# Nanobody mutations against 8-oxo-dGTP diphosphatase

The target is 8-oxo-dGTP diphosphatase from Actinomycetes.

Target sequence: MTISADDSGPVRIVPAVLRDGDRVLLCHRSAGRRWYPDVWDLPGGHVEEGEDPKESLVRELREELGITASEPSSPPMHEIRTATFDMQIWLVDRWTGTPVNAAPDEHDAVAWFETSDLDSLRLAHESYLSMLTAVLVT

Starting nanobody binder, numbered sequentially along the chain: EVQLVESGGGLVQPGRSLTLSCAASGFTPLIYAMGWYRQAPGKQRELVAAIDILGTFYADSVKGRFTISRDNAKNSIYLQMNSLRPEDTALYYCAAAVVTGRGSTDYWGQGTQVTVSS

Here is the predicted structure of the unmutated complex.
């Protein structure tokens, strides 16, 4: 029996920053979630076998928000790569449809925020505040 | 399969410090988050602190007093607990979230007791 090298590849994760003007979209994780409960987080998820990161991004946004996003033309706005992980955070400026909470098992709210709103939020990761602020000033 | 081994619990006086340790072994490359949960008698198990590739998370009740850290070479996490209070008394569990196909599975240690009492 031969084991493919592809079976042992890194875990790949594609969070998305949806930007509409001076606002970004966040998803509120339910209080019942085991990991990172009751915090605002980016939409997105894992890259599945046979998908490239942009395909996964489009699929995740459809599943979670009910939108059809255009594939980003720019490089990821942030990338962290180790031997076991490859995380690419993508900026998404264009889509069709209106974002809604299409994954109520995962999130209890979906909302837009301006820079002035971000400081008051409990965010899933400490790095989000500076990153999202930078996205909105450019 | 992932195995988690905790250590560092004990009995300490209020205001003192403890460091908890958790080492992961097995299929550790698939661990994408690790953290500490605690459960006091009569209360629900709560997430105390977590760490992943983007950073850290802390429960409001411990923020500023507890610090989670990670040693990637040893697949280990630590919880530095400062300014301990009687309400921090609990059984502390190490947990790991592991990618499994299209989802994830959580693995748990056996727990280590922390008792804060004068």
């Amino acid at each position: 029996m031969t084991i493919s090298a592809d079976d042992s590849g890194p875990v790949r994760i594609v969070p998305a920053v949806l930007r509409d003007g001076d606002r970004v979209l966040l998803c509120h994780r339910s209080a019942g979630r085991r990991w990172y409960p009751d915090v605002w987080d980016l939409p997105g998820g894992h890259v599945e076998e046979g998908e490239d990161p942009k395909e996964s991004l489009v699929r995740e946004l459809r599943e979670e928000l009910g939108i059809t996003a255009s594939e980003p033309s720019s490089p990821p706005m942030h990338e962290i790569r180790t031997a076991t992980f490859d995380m690419q955070i993508w900026l998404v400026d264009r889509w069709t449809g209106t974002p809604v909470n299409a994954a109520p098992d995962e999130h209890d709210a979906v909302a837009w925020f301006e820079t002035s709103d971000l400081d008051s939020l409990r965010l899933a990761h400490e790095s989000y505040l500076s990153m999202l602020t930078a996205v909105l000033v450019t | 399969e992932v195995q988690l081994v905790e250590s560092g619990g004990g009995l300490v006086q209020p205001g003192r410090s403890l460091t908890l340790s958790c080492a992961a072994s097995g299929f550790t490359p698939l661990i994408y988050a690790m953290g500490w949960y605690r459960q006091a008698p009569g209360k629900q198990r709560e997430l105390v602190a977590a760490i992943d590739i983007l950073g850290t998370f802390y429960a409001d009740s411990v923020k500023g007093r507890f610090t989670i850290s990670r040693d990637n070479a040893k697949n280990s996490i630590y919880l530095q607990m400062n300014s301990l209070r009687p309400e921090d008394t609990a059984l502390y569990y190490c947990a790991a979230a592991v990618v499994t196909g299209r989802g994830s599975t959580d693995y748990w240690g056996q727990g280590t007791q922390v008792t804060v009492s004068s």

All structures and binding effects here are computed predictions, not measurements.

## Candidate 1

Q: Is the binder with I53D and G101S predicted to be better than the start, worse, or tied?

A: Better, and it becomes the parent for further mutations. Binder Ile53, in CDR2, lies against target Ile80, Thr82, Phe85 and Met87. In a shifted pose, Asp53 keeps touching Phe85 and hydrogen-bonds to target Thr82 and Thr84, whose hydroxyls suit a carboxylate. Binder position 101 makes no steady contact either way, so Asp53 is the likelier cause, though it is not tested alone.

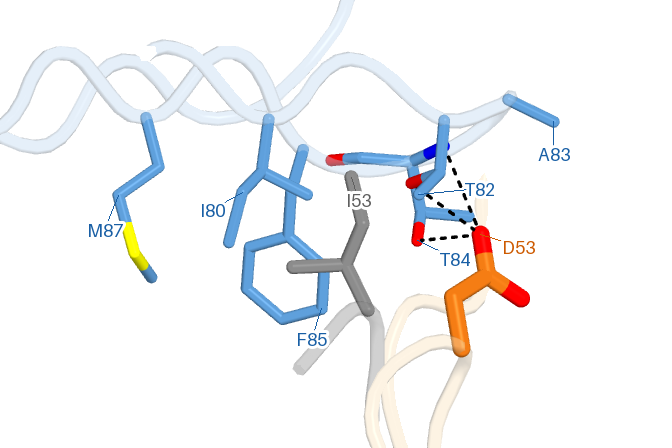
I53D beside target Ile80, Thr82, Thr84 and Phe85, with the old side chain gray, the new one orange and target residues blue. Throughout, dashed lines are the polar contacts of just the one model drawn; only those that persist from model to model count as bonds in the text.

## Candidate 2

Q: Would you expect L30D, S101G and D106T to make the binder stick better?

A: No, predicted binding is worse. Binder Leu30 rests on target Pro10 and Thr84, whereas Asp30 only grazes target Val11. Binder Thr106 keeps Asp106's hydrogen bond to target Trp35 but, being uncharged, loses the salt bridge to target Arg34. Either loss could matter. Binder position 101 still has no steady partner.

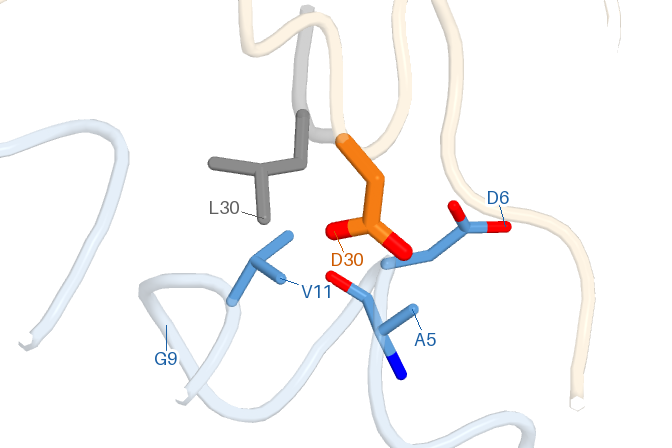
L30D near target Gly9 and Val11, with the parent overlaid on the candidate's pose.

## Candidate 3

Q: Do I51V and F57G improve predicted recognition of the target?

A: No, it worsens greatly. In the parent, binder Phe57 lies against target Tyr36, Pro37, Val39 and Arg122, while binder Ile51 only brushes Tyr36. The candidate cannot be placed reliably, but removing that broad aromatic surface seems more costly than trimming Ile51.

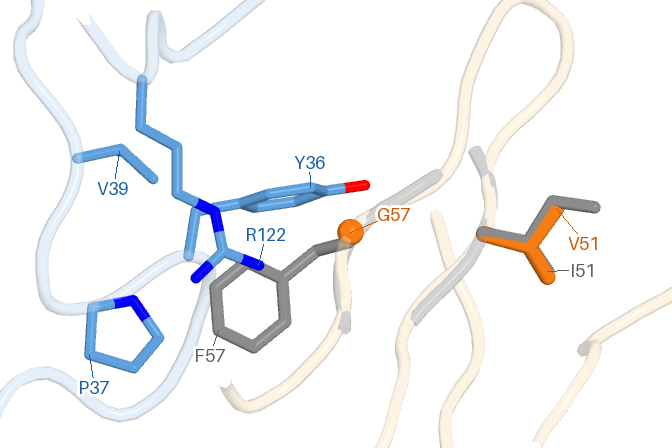
F57G and I51V overlaid on the parent's pose, near target Tyr36, Pro37, Val39 and Arg122.

## Candidate 4

Q: Do P29Y and G35M make the modelled association less stable?

A: Yes, far less stable. Binder Pro29 only skims target Ala5 and Asp6, and binder Gly35 hardly reaches target Trp35. These light contacts do not explain the drop, and no dependable pose emerges. The larger side chains may crowd the interface or distort CDR1.

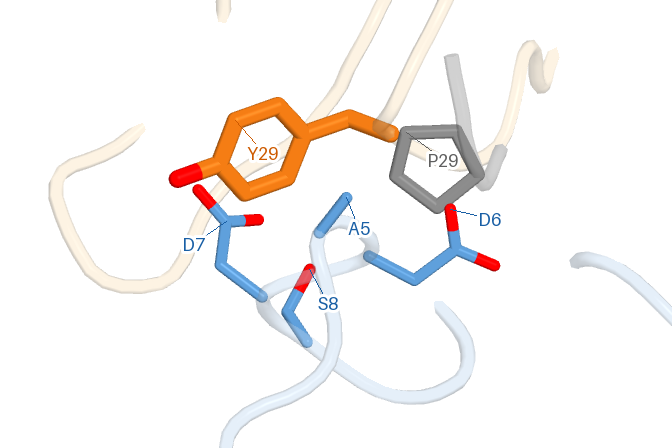
P29Y overlaid on the parent's pose, near target Ala5, Asp6, Asp7 and Ser8.

## Candidate 5

Q: Are D53L and D106W predicted to make this a weaker binder?

A: Yes, much weaker. Leucine cannot reproduce binder Asp53's hydrogen bonds to target Thr82 and Thr84, nor can tryptophan replace binder Asp106's salt bridge to target Arg34. Losing both polar anchors plausibly explains the result, although the new binding geometry is uncertain.

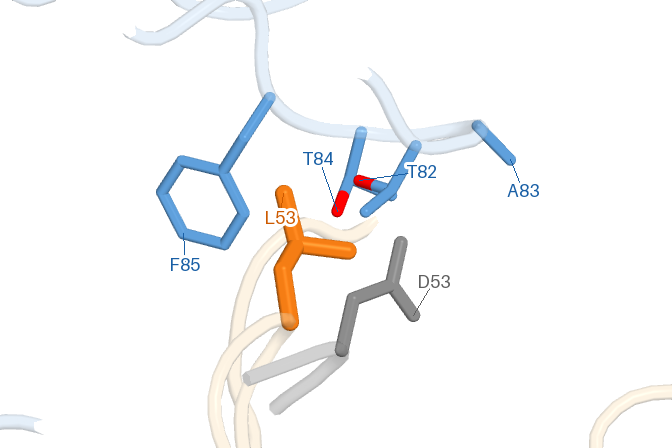
D53L overlaid on the parent's pose, near target Thr82, Ala83, Thr84 and Phe85.

## Candidate 6

Q: Do A33T and A97L damage predicted binding?

A: They don't; it improves, and this candidate becomes the parent. Both binder alanines touch target Trp35, as do their replacements. Thr33, in CDR1, adds a hydrogen bond to target Tyr36, while Leu97, in CDR3, offers the indole more nonpolar surface. Binder Tyr37 also regains contact with Trp35. A snugger fit around that ring may be the benefit, but neither mutation is isolated.

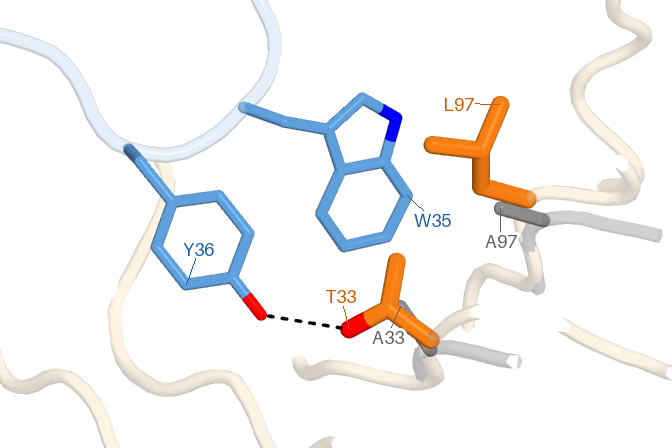
A33T and A97L beside target Trp35 and Tyr36.

## Candidate 7

Q: Is the prediction for L54F with R102Y better, worse, or a tie?

A: Worse. Binder Phe54 meets the same target residues as Leu54: Ile80, Phe85, Met87 and His125. Binder Arg102 touches target Glu49 and forms a salt bridge with target Asp7, whereas Tyr102 finds no steady partner. Losing positive charge beside these acids may hurt, though the bulkier Phe54 could contribute.

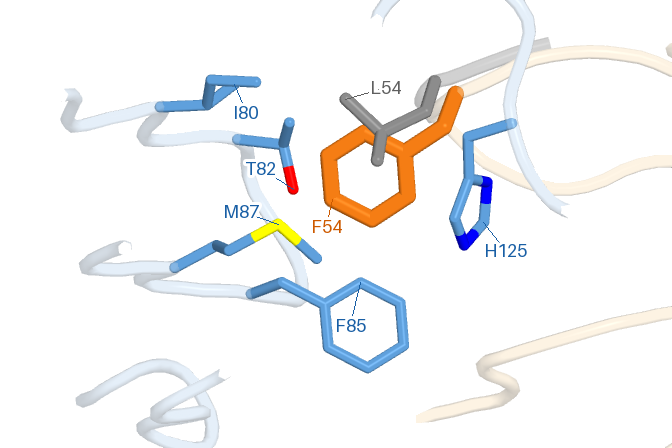
L54F beside target Ile80, Phe85, Met87 and His125.

## Candidate 8

Q: In your view, do Y32F and T33V make the binder stick better in the model?

A: No, predicted binding stays roughly where it is, and the parent is kept. Binder Phe32 preserves Tyr32's contacts with target Val11, Ile13 and Phe85. Binder Val33 touches target Trp35 and Tyr36 but lacks Thr33's hydrogen bond. Neither hydroxyl appears essential.

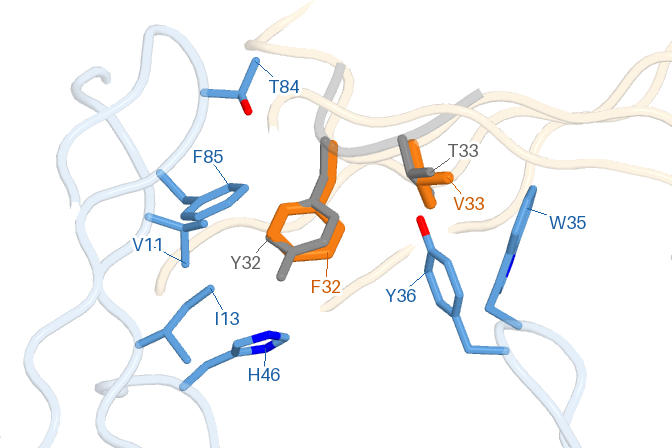
Y32F and T33V near target Val11, Ile13, Trp35, Tyr36 and Phe85.

## Candidate 9

Q: Are Y32F and S104D expected to improve recognition of the target?

A: No, predicted recognition is essentially unaffected, so neither is carried forward. Binder Phe32 again covers target Val11, Ile13 and Phe85. Binder Ser104 has no steady contact and Asp104 merely brushes target His46, which fits a position of little influence.

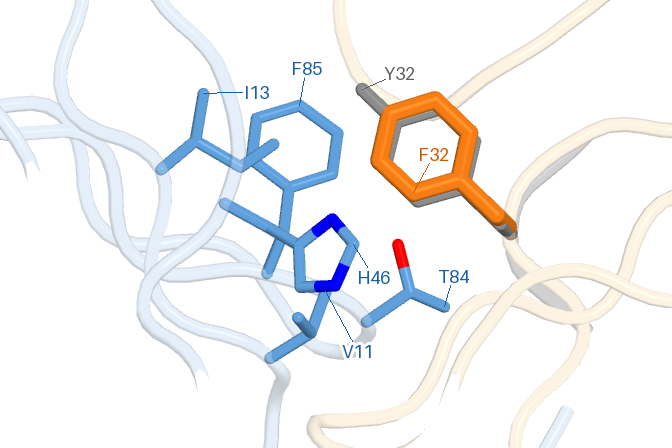
Y32F beside target Val11, Ile13 and Phe85.

## Candidate 10

Q: Do T33M and D52V make the computed association less stable?

A: Yes, much less stable. Binder Thr33 and Asp52 both hydrogen-bond to target Tyr36. Met33 still lies against target Trp35 and Tyr36, but Val52 scarcely reaches Tyr36, and both bonds disappear. Since candidate 8 tolerates losing the Thr33 bond, the likelier causes are the missing Asp52 or methionine's bulk.

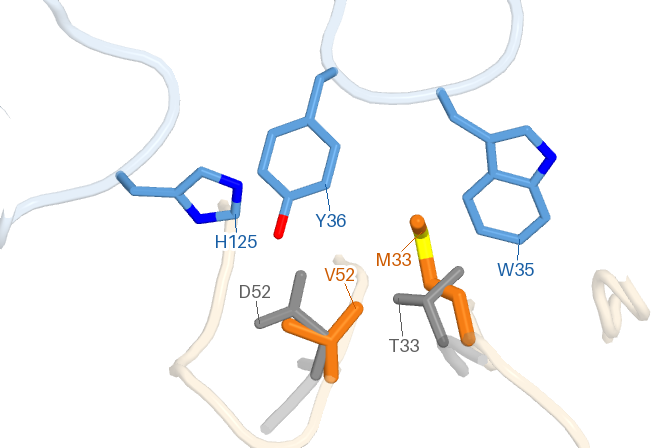
T33M and D52V near target Trp35, Tyr36 and His125.

## Candidate 11

Q: Do V99G and S101W make this a weaker binder in the prediction?

A: Yes, far weaker. Binder Gly99 gives up Val99's contacts with target Val11 and His46. Binder Ser101, which in this parent hydrogen-bonds to target Asp7 and the Glu49 backbone, becomes a tryptophan lying against target Ile13, Phe85, Met87 and His125. The pose shifts and CDR1 loses contacts, so the new hydrophobic surface apparently fails to repay the losses.

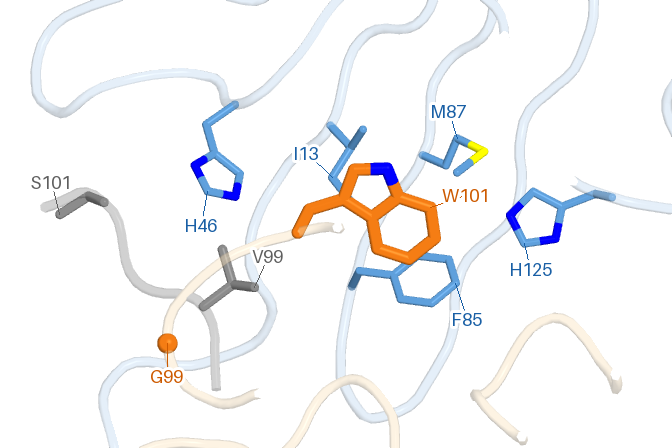
S101W and V99G near target Ile13, His46, Phe85 and His125, with the parent overlaid on the candidate's pose.

## Candidate 12

Q: Are I51N, Y58F and R102I expected to damage binding?

A: They are; predicted binding suffers greatly. Binder Phe58 keeps Tyr58's backbone hydrogen bond to target Arg122. Binder Ile102 loses the arginine's salt bridge to target Asp7 and only skims target Ser4 and Ala5. Binder Asn51 loses a faint contact with target Tyr36. The missing charge may matter, and a polar residue at 51 might also unsettle the nanobody's own packing.

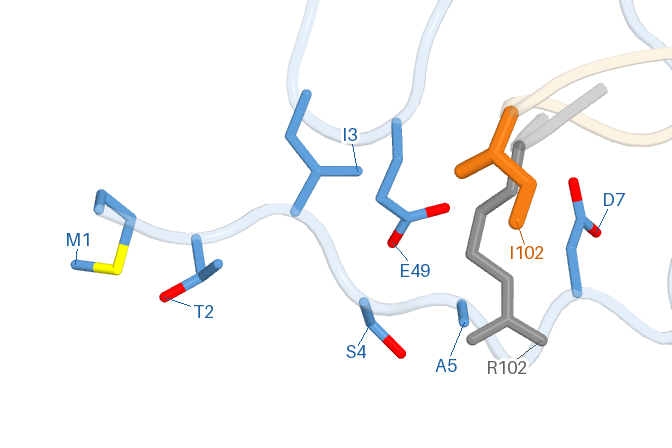
R102I near target Ser4, Ala5, Asp7 and Glu49.

## Candidate 13

Q: Which label fits the prediction for Y32N with Y58H: better, worse, or tie?

A: Tie, and the parent stays. Binder Asn32 loses target Val11 and Ile13 but keeps Phe85 and hydrogen-bonds to the backbone of target Thr84, perhaps an even trade. Binder His58 retains the bond to target Arg122, which uses the binder's backbone and so need not depend on the side chain.

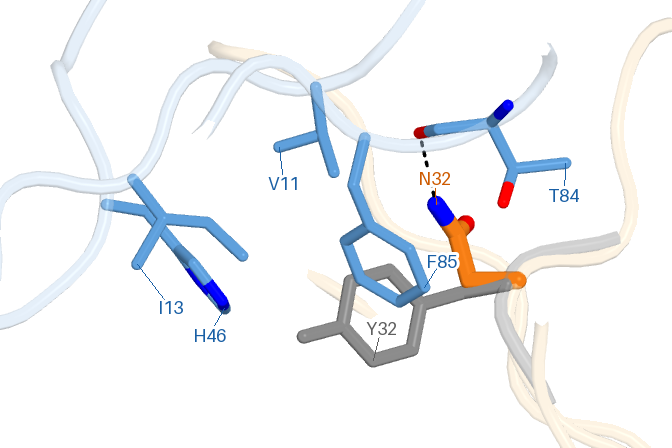
Y32N beside target Val11, Ile13, Thr84 and Phe85.

## Candidate 14

Q: Would you expect the binder to stick better with D52L and D53S?

A: No, predicted binding is far worse. Leucine removes binder Asp52's means of bonding to target Tyr36, and serine may be too short to replace binder Asp53 at target Thr82 and Thr84. Without a trustworthy pose, both explanations remain inferences.

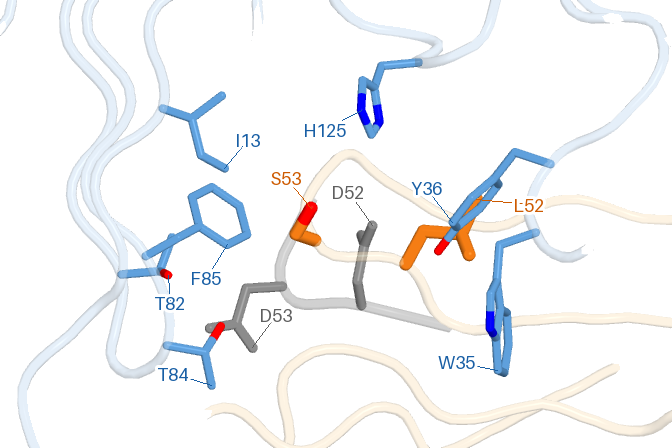
D52L and D53S overlaid on the parent's pose, near target Tyr36, Thr82, Thr84 and Phe85.

## Candidate 15

Q: Do Y32P and D53L confer better predicted recognition?

A: No, it worsens. Binder Pro32 keeps target Phe85 but loses Val11 and Ile13. Binder Leu53 rests on target Ile80 and Phe85 in a shifted pose, without aspartate's hydrogen bonds. As in candidate 1, polar bonding seems to serve position 53 better than nonpolar contact, though proline may also distort CDR1.

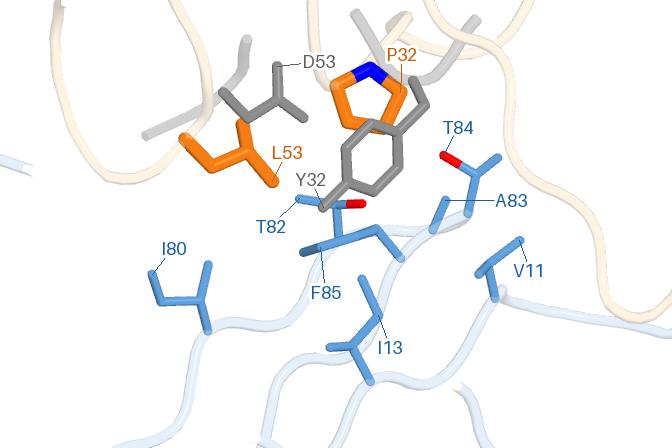
D53L and Y32P near target Val11, Ile13, Ile80, Thr82, Thr84 and Phe85.

## Candidate 16

Q: Is the modelled association less stable with Y32V and A95M?

A: Yes, by a large margin. In the parent, binder Tyr32 covers target Val11, Ile13 and Phe85, and binder Ala95 sits against target Trp35. The candidate has no reliable pose. Since position 32 can lose its ring in candidate 13, crowding of Trp35 by Met95 is a reasonable suspicion, though Val32 may contribute.

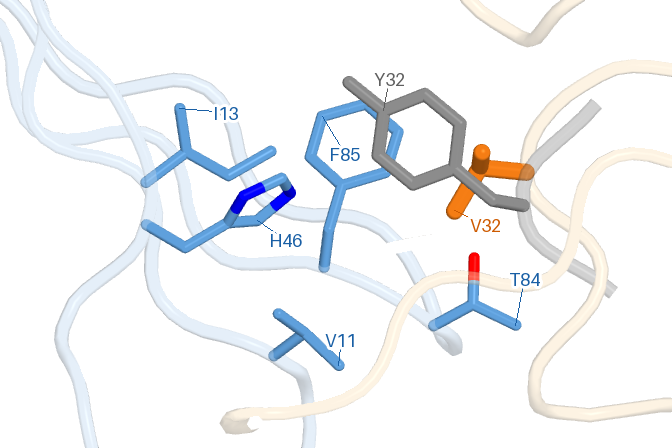
Y32V near target Val11, Ile13 and Phe85.

## Candidate 17

Q: Are L54N and D106L predicted to give a weaker binder?

A: Yes, a much weaker one. Asparagine is a poor chemical match for binder Leu54's nonpolar partners, target Ile80, Phe85 and Met87. Leucine, in turn, cannot make binder Asp106's polar bonds to target Arg34 and Trp35. Either mismatch could be responsible, and the new complex cannot be modelled with confidence.

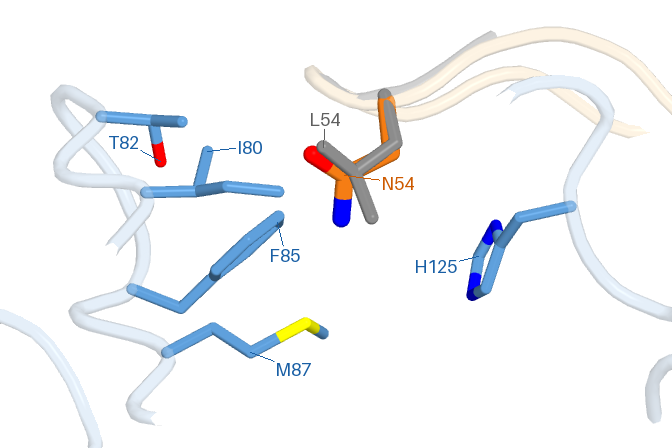
L54N overlaid on the parent's pose, near target Ile80, Phe85, Met87 and His125.

## Candidate 18

Q: Do L30P, Y32F and T33A damage computed binding?

A: They don't; it improves, and all three are kept. Binder Pro30 touches target Thr84 in place of Gly9 and Pro10, while binder Phe32 keeps the tyrosine's partners. Binder Ala33 touches target Trp35 and Tyr36 without a hydrogen bond, and the backbone of binder Leu54 gains one to target His125. Proline may settle CDR1 into a favorable shape, but its effect is not isolated.

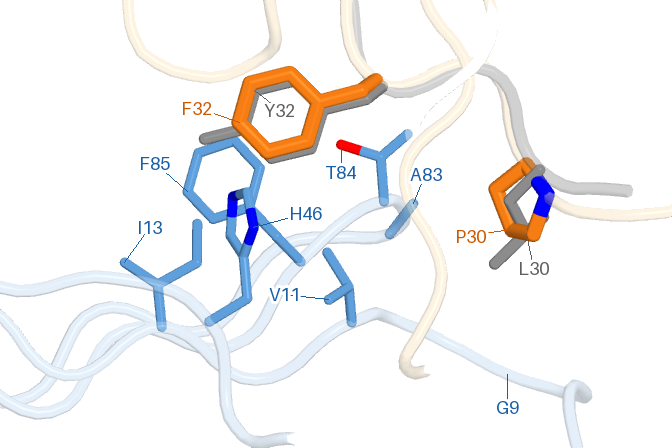
Y32F and L30P near target Gly9, Val11, Ile13, Thr84 and Phe85.

## What this target wants from a binder

Candidate 18 is the best overall, differing from the start by L30P, Y32F, I53D, A97L and G101S. It is predicted to bind far better than the start, with moderate confidence in the modelled interface.

Final sequence: EVQLVESGGGLVQPGRSLTLSCAASGFTPPIFAMGWYRQAPGKQRELVAAIDDLGTFYADSVKGRFTISRDNAKNSIYLQMNSLRPEDTALYYCAALVVTSRGSTDYWGQGTQVTVSS

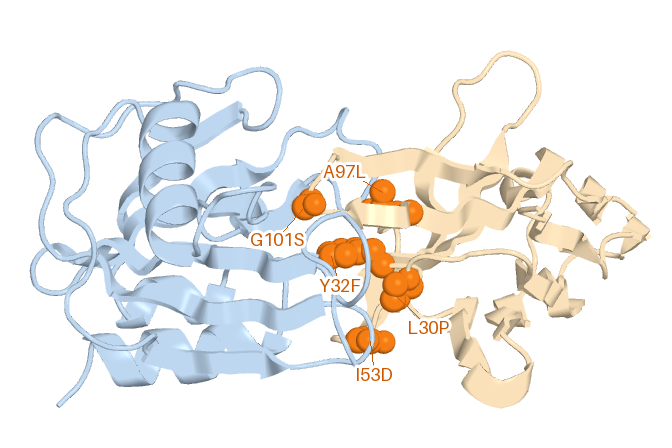
The final complex, with the target pale blue, the binder pale orange and side chains that differ from the start as orange spheres.

The predictions favor aspartates at binder positions 52, 53 and 106. Asp52 bonds to target Tyr36, Asp53 to target Thr82 and Thr84, and Asp106 to target Arg34 and Trp35. They also favor binder Arg102 near the target's acids, with Glu49 its partner in the final model.

For nonpolar contact, they favor binder Leu54 against target Ile80, Phe85 and Met87, binder Phe57 across target Tyr36, Pro37 and Val39, and binder Val99 beside target Val11 and His46. Target Trp35 appears best enclosed by binder Leu97 and Tyr37, with small residues at binder positions 33, 35 and 95. The best design has Pro30 and Phe32, although binder positions 32, 58 and 104 tolerate some variety.

Because every candidate combines mutations, these preferences are inferences. The predictions argue against removing the charged anchors, stripping nonpolar contacts down to glycine, and placing methionine in the small positions around target Trp35.